# Nanobody recognition of a CYTH domain-containing protein

The target is a CYTH domain-containing protein from Alphaproteobacteria.

Target sequence: MRTGADEAAAPKYAHIERERRWLIDPTRLPPLPADHVLIEDRYLAGTRMRLRRMTDSGGGGVALKLTKKYPADDPLARAIVTAYLDEPEYALLAELPGTAIVKRRYDLVSGDLTYSVDRFEGALAGLILAEIEWPDDRGLRGLPAPPGTIREVSDDPRYQGGSLVAHGIPKED

Starting nanobody, numbered sequentially along the chain: QVQLQESGGGLVQAGGSLRLSCAASGNIRFIKGRGWYRQAPGKEREFVAAILNPDLIVYADSVKGRFTISRDNAKNTVYLQMNSLKPEDTAVYYCASFSDGYWGQGTQVTVSS

Backbone model:
């Protein structure tokens, strides 16, 4: 049995992703830049792995990756491992069973900070989440919410990608 | 994809200085920022300094005033100027990108007393 040790058990090259996430009211969102990244995720059935294709809207390139997120006790800090893929590797993995999410990721500058704002499409259309990654825990906890915030959802597992693919957009009280 | 290459490590006496470099190559459009982490033997990896996009600089408390992070966008390179080095700064220093989890192979810094 392992206790509080997900980072200690992570393989070489694991990264601790420290982030906070907020549910955003689309009617209160400031104007977003036209430039964005199209994100096409496939959550592979029966795993904690996500296959991702990222396409720059302005023709700046494509990134292909497979990410495994490890369980963690702290919802703000999670060990992840990412493998970067070439096109043939991506094509093979894309044939595995899984469920797709499509979203567009925009930069929202507020003061000195840049938040990532995800506008979901398809079955999750209408959902907007903002997030910010930070290098240390104390700094992360001190950051303000971005403009347009309904509430922080960092510790709400219903807003994680795996839950979104399985259950759709959570109902708000 | 993205590759990060550290350089500039070495052996230095306490009170001395070193400058680390982190060159990025490949499809760098997706990088949200770069920074430095370090890991001493038997210790967990710890944050040192970062430049977050667009230009926000963050330091760990243990290095504030002694270390300076900077970048040269023409060379896609981030630098860590380390001054007033102490034996406690001895570690492998890793360059990392934020948001996408790219890591370099690390460069050893050893500060002798």
């Amino acid at each position: 049995m392992r206790t509080g040790a997900d980072e200690a058990a992570a393989p070489k090259y694991a990264h601790i992703e420290r982030e906070r996430r907020w549910l955003i009211d689309p009617t209160r969102l400031p104007p977003l830049p036209a430039d964005h990244v199209l994100i096409e995720d496939r959550y592979l059935a029966g795993t904690r792995m996500r296959l991702r294709r990222m396409t720059d809207s302005g023709g700046g390139g494509v990134a292909l990756k497979l990410t495994k997120k490890y369980p963690a006790d702290d919802p703000l800090a999670r060990a992840i491992v990412t493998a970067y893929l070439d096109e043939p590797e991506y094509a093979l993995l894309a044939e595995l069973p899984g469920t797709a999410i499509v979203k567009r990721r925009y930069d929202l500058v507020s003061g000195d900070l840049t938040y990532s704002v995800d506008r979901f499409e398809g079955a999750l259309a209408g959902l907007i989440l903002a997030e910010i990654e930070w290098p240390d825990d104390r700094g992360l906890r001190g950051l303000p919410a971005p403009p347009g915030t309904i509430r922080e959802v960092s510790d709400d597992p219903r807003y994680q990608g795996g839950s979104l693919v399985a259950h759709g957009i959570p109902k708000e009280d | 994809q993205v590759q990060l290459q550290e350089s500039g490590g070495g052996l230095v006496q306490a009170g001395g200085s070193l400058r680390l470099s982190c060159a990025a190559s490949g499809n760098i459009r997706f990088i949200k920022g770069r920074g430095w982490y370090r890991q001493a033997p038997g210790k967990e990896r710890e944050f040192v300094a970062a430049i977050l996009n667009p230009d926000l600089i963050v330091y760990a408390d243990s290095v504030k005033g002694r270390f300076t992070i900077s970048r040269d966008n023409a060379k896609n390179t981030v630098y860590l100027q380390m001054n007033s080095l102490k034996p406690e700064d001895t570690a492998v220093y890793y360059c990392a990108s934020f948001s996408d989890g790219y890591w370099g192979q690390g460069t050893q810094v050893t500060v002798s007393s």

All structures and binding outcomes here are computed predictions, not measurements.

## F30->N

If we introduce F30->N, we see far looser predicted binding than for the parent sequence, the best design so far. F30, in CDR1, rests against the target's V37, M54, D56, G61, V62 and A63. The mutant has no reliably modelled complex, probably because a small polar amide cannot cover this largely nonpolar patch.

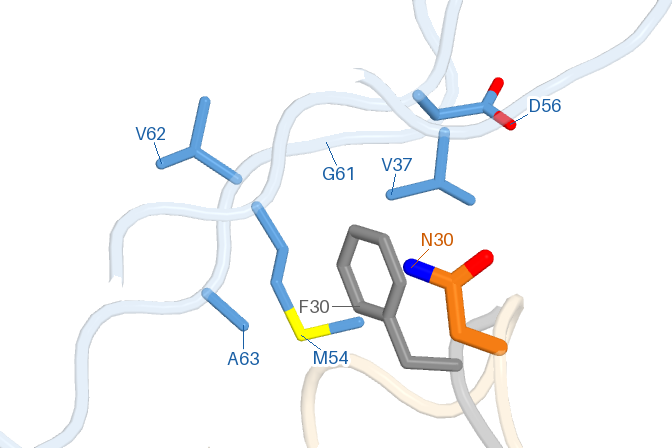
F30->N, overlaid on the parent's pose near target V37, M54 and A63, with the old side chain gray, the new orange and target residues blue. Each close-up shows one of several predicted models, with close polar atoms joined by dashes; the discussion ignores those that don't recur across predictions.

## D100->Y/G101->D

The pair D100->Y/G101->D is predicted to outperform the parent sequence. In CDR3, Y100 trades a salt bridge with target K65 for packing against K65 and M54, keeping a backbone hydrogen bond to target Y84. Where G101 only grazed the surface, D101 meets target H15, I80 and T82 and hydrogen-bonds to T82. Fuller coverage may explain the gain, though the two contributions cannot be separated. Both changes are kept.

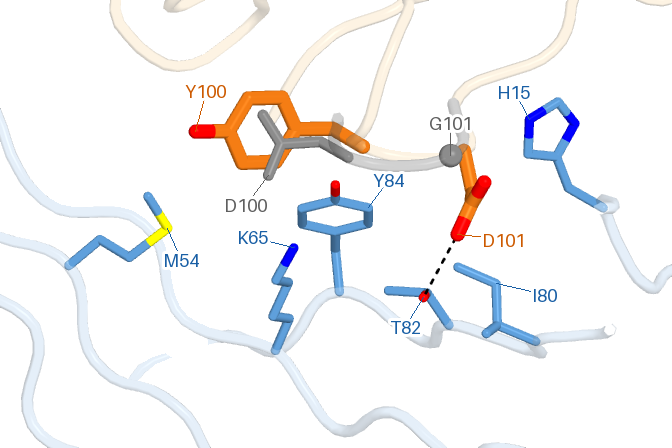
D100->Y/G101->D with target M54, K65, H15 and T82.

## F30->Y/Y102->R

If F30->Y/Y102->R is made, the binder is expected to bind much worse. No dependable pose emerges. A hydroxyl may be unwelcome in the patch around target V37, and arginine removes the CDR3 ring that lay against target Y84. Either could be responsible.

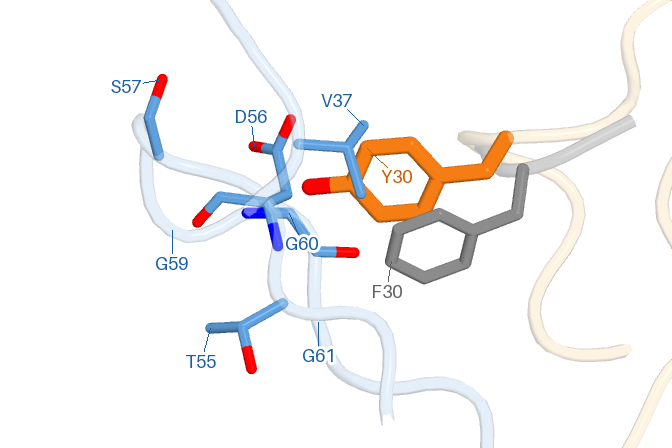
F30->Y, overlaid on the parent's pose near target V37, T55 and D56.

## G33->K

Introducing G33->K gives tighter predicted binding. This CDR1 glycine had no lasting contact, whereas lysine hydrogen-bonds to the backbone of target T114. The loop's contacts also shift: N27 engages target D56 and G60, while F30 leaves target T55, D56 and G61. The added polar anchors plausibly help, and K33 is carried forward.

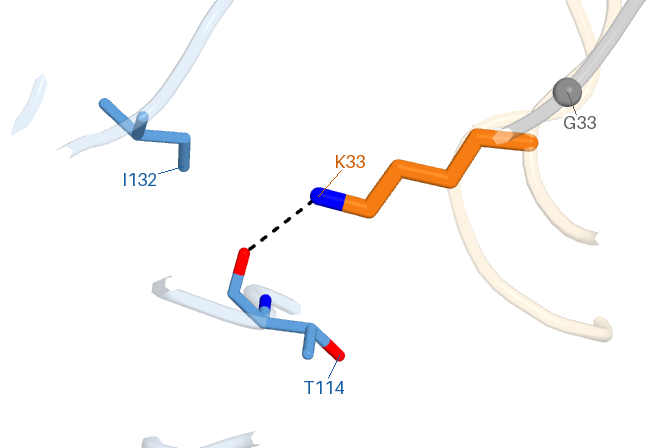
G33->K with target T114 and I132.

## S99->G

The S99->G mutant roughly matches the parent sequence in predicted binding. This CDR3 position hydrogen-bonds to target E133 through its backbone both before and after, so the serine side chain appears dispensable. The parent sequence stays as it is.

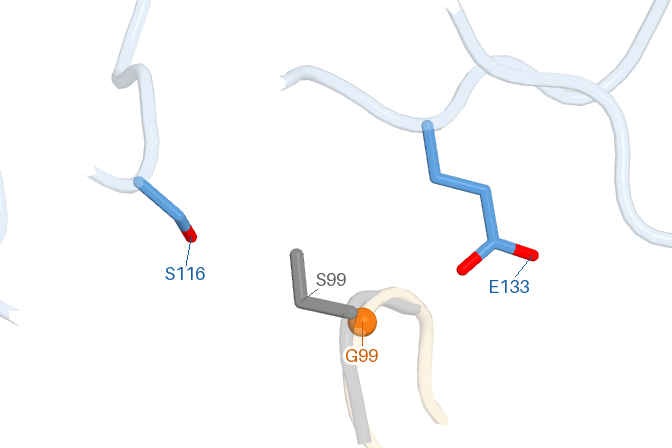
S99->G with target S116 and E133.

## D55->R/L56->V/S99->G

With D55->R/L56->V/S99->G, the binder is predicted to bind better. In CDR2, D55 made no persistent contact, but R55 lies against target D112 and forms a salt bridge with it. V56 retains leucine's contact with target W134 and adds D112, while G99 keeps its backbone bond. Since S99->G alone was neutral, the benefit probably comes from the CDR2 pair, where a positive charge now faces an acid. All three changes are kept.

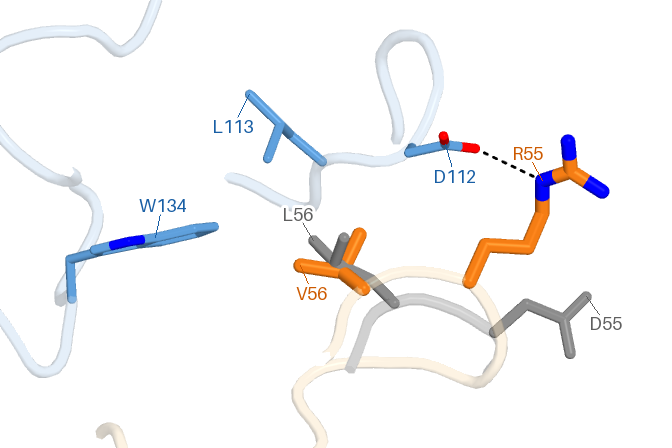
L56->V and D55->R with target D112, L113 and W134.

## N27->H/R29->Y/D101->Y

If we introduce N27->H/R29->Y/D101->Y, predicted binding loosens sharply. In the parent, N27 hydrogen-bonds to target D56 and the G60 backbone, R29 forms salt bridges with target D56 and D107, and D101 bonds to target T82. The mutant yields no trustworthy pose. Replacing three polar anchors with rings is the likely cause, but no single change can be blamed.

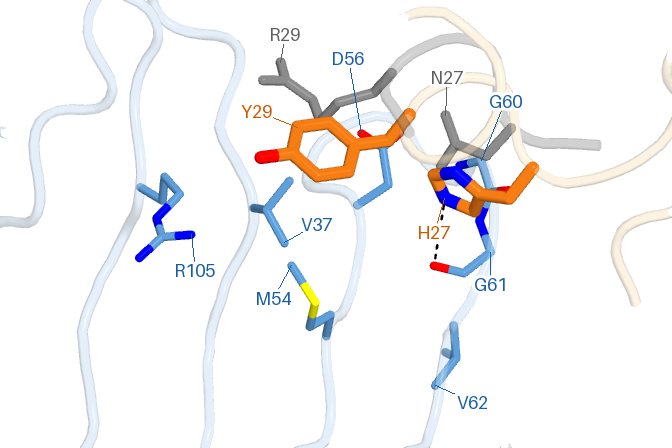
R29->Y and N27->H with target V37, D56, G60 and R105.

## N27->Q

The N27->Q mutant is predicted to underperform the parent sequence. Glutamine touches target D56 and G61 but loses asparagine's hydrogen bonds to D56 and G60. One extra methylene seems to carry the amide out of position.

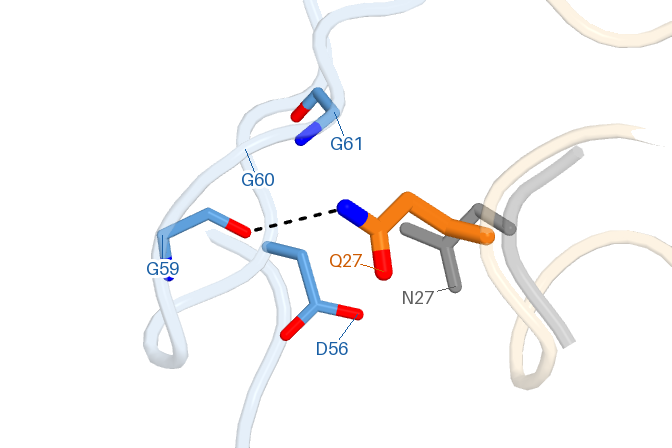
N27->Q with target D56, G60 and G61.

## L52->I

If L52->I is made, the model has the binder binding worse. Both isomers contact target W134 from CDR2, but the mutant loses the bond from K33 to target T114. Branching nearer the backbone may disturb the neighbouring loop.

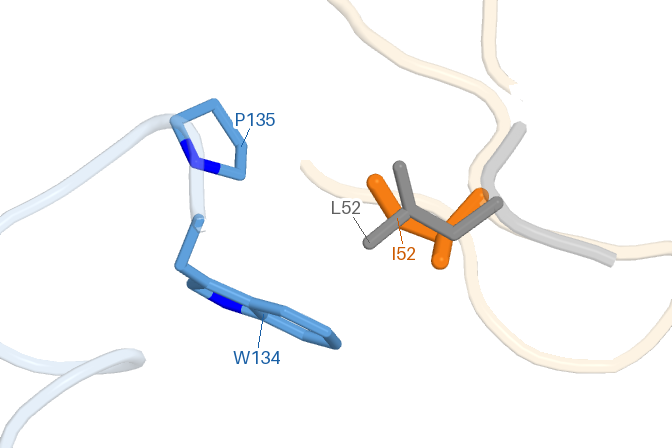
L52->I with target W134 and P135.

## V56->N

Introducing V56->N gives much looser predicted binding. Asparagine still meets target W134 but no longer D112. Farther away, D101 loses its bond to target T82, and the binder's Y37 leaves target H15. A polar amide is probably a poorer partner for the indole than valine, though the distant losses have no obvious explanation.

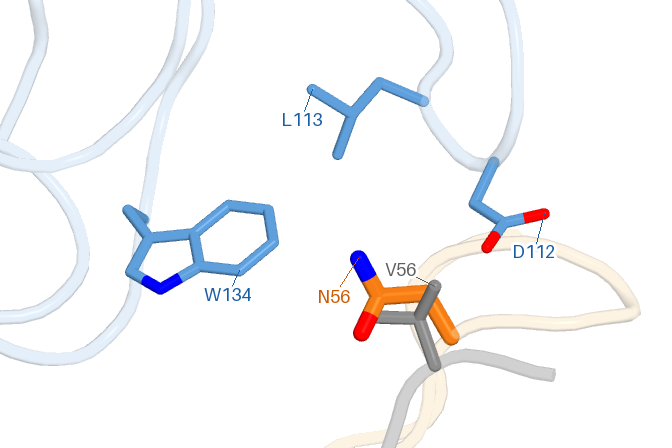
V56->N with target D112, L113 and W134.

## N27->H/K32->R/L52->I

The set N27->H/K32->R/L52->I falls far below the parent sequence in predicted binding. H27 lies against target D56, G60 and G61 without asparagine's hydrogen bonds. In CDR1, R32 keeps lysine's charge yet loses its salt bridge to target D107. I52 still meets target W134, and K33 again loses its bond to target T114. L52->I alone cost less, so the CDR1 changes probably add to the damage.

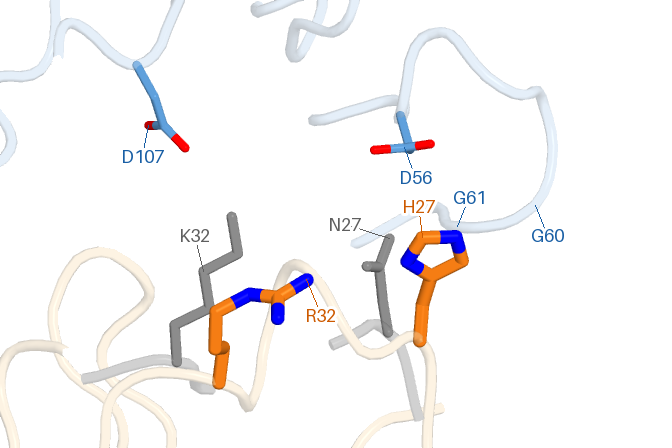
N27->H and K32->R with target D56, G60, G61 and D107.

## F30->L

With F30->L, the binder is expected to bind far worse. By now F30 packs steadily only against target V37, and leucine merely brushes V37 and A63. Since asparagine also fared badly, the site seems to need the size and shape of the phenyl ring as well as its nonpolar character.

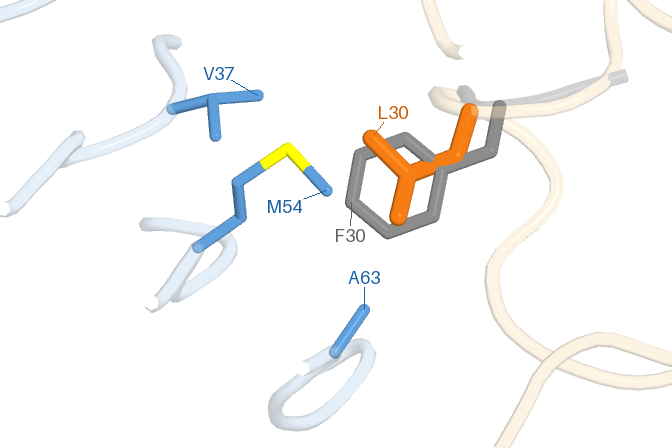
F30->L with target V37, M54 and A63.

## F30->Y/L52->R

If we introduce F30->Y/L52->R, we see much looser predicted binding. No convincing complex is modelled. Tyrosine brings a hydroxyl to the contact with target V37, and arginine puts a charge where leucine met target W134. Both mutants containing Y30 fare badly, but neither tests it alone.

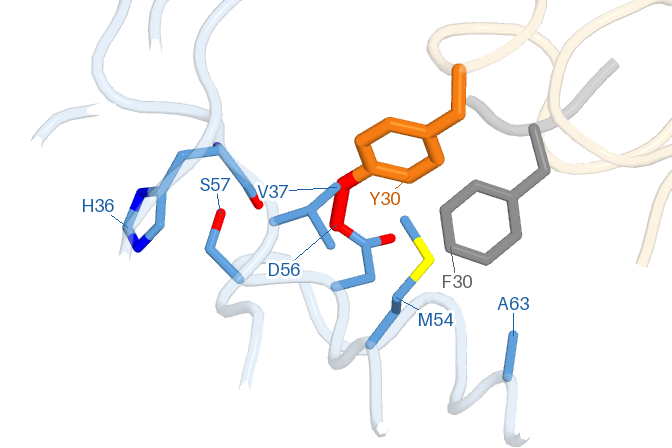
F30->Y with target V37, M54 and A63.

## N53->G

The N53->G mutant is predicted to outperform the parent sequence. This CDR2 asparagine hydrogen-bonded to the backbone of target D112, while glycine makes no lasting contact. However, L52 now reaches target P135, and Y100 gains a backbone bond to target K65. Glycine's flexibility may let the loop settle better, outweighing the lost bond. G53 is carried forward.

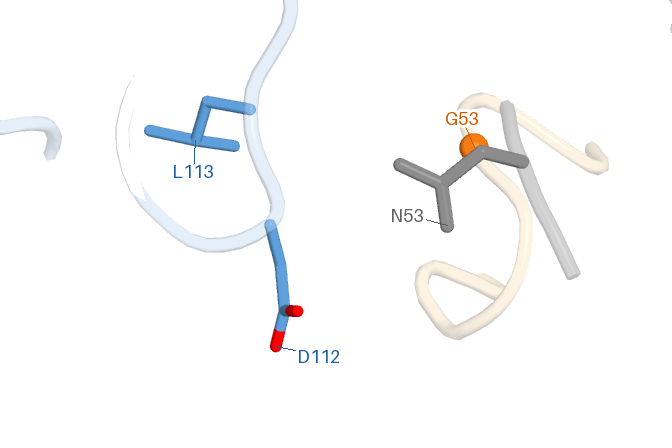
N53->G with target D112 and L113.

## L52->S

If L52->S is made, the binder is predicted to bind much worse. Leucine covers target W134 and P135, whereas serine leaves both and only skims target D112. It is probably too short and polar for these rings.

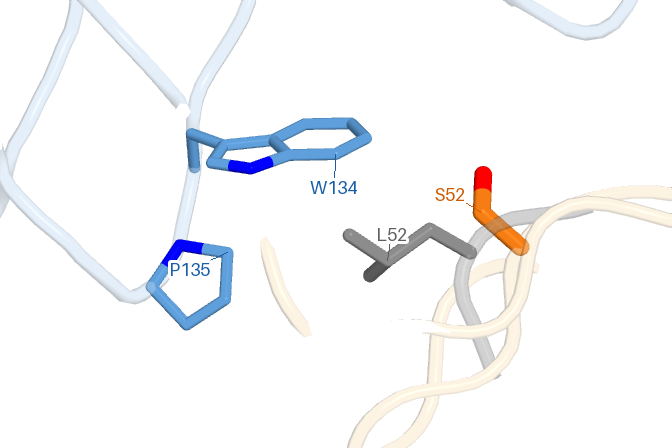
L52->S with target W134 and P135.

## L52->G

Introducing L52->G gives far looser predicted binding. The side chain that met target W134 and P135 is gone, and no reliable pose remains. Together with serine and isoleucine, this suggests that both leucine's bulk and its shape matter.

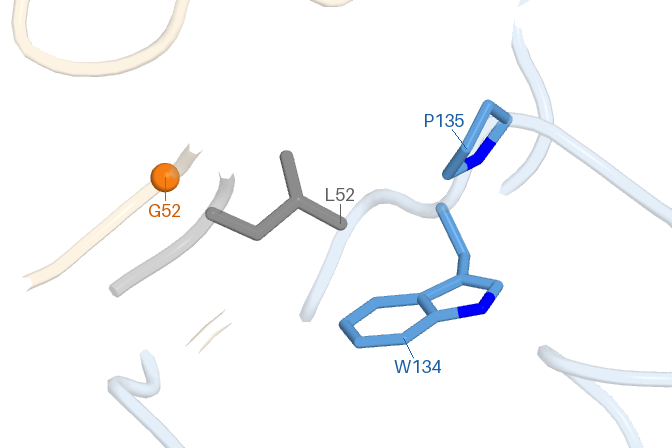
L52->G with target W134 and P135.

## The resulting design

The best design is the N53->G mutant, which carries G33->K/N53->G/D55->R/L56->V/S99->G/D100->Y/G101->D relative to the start. Its interface is modelled with confidence, and its predicted binding is far better than the starting nanobody's.

Final sequence: QVQLQESGGGLVQAGGSLRLSCAASGNIRFIKKRGWYRQAPGKEREFVAAILGPRVIVYADSVKGRFTISRDNAKNTVYLQMNSLKPEDTAVYYCASFGYDYWGQGTQVTVSS

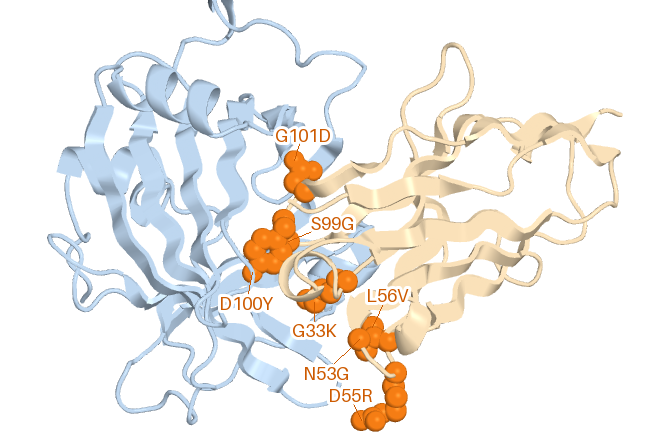
The final complex, with the target pale blue, the binder pale orange and side chains that differ from the start as orange spheres.

## What this target wants from a binder

The predictions favor two nonpolar anchors: binder F30 against target V37, and binder L52 against target W134 and P135. The binder's V56, V58, F47 and F98 extend the second patch, and flexible glycine suits position 53.

Around these, the models favor positive side chains facing the target's acids: R29 with D56 and D107, K32 with D107, and R55 with D112. The binder's short N27 amide bonds to target D56 and G60, and its K33 reaches the backbone of target T114.

In CDR3, the favored pairing puts aromatic Y100 against target M54 and acidic D101 within hydrogen-bonding reach of target T82. The binder's Y102 and W103 meet target Y84 and H15, while position 99 works through its backbone and accepts serine or glycine.

The predictions argue against smaller side chains at 30 or 52, a polar amide at 56, and swapping several polar anchors for rings. Even the conservative changes N27->Q and L52->I weaken predicted binding, so exact fit appears to matter alongside chemical class.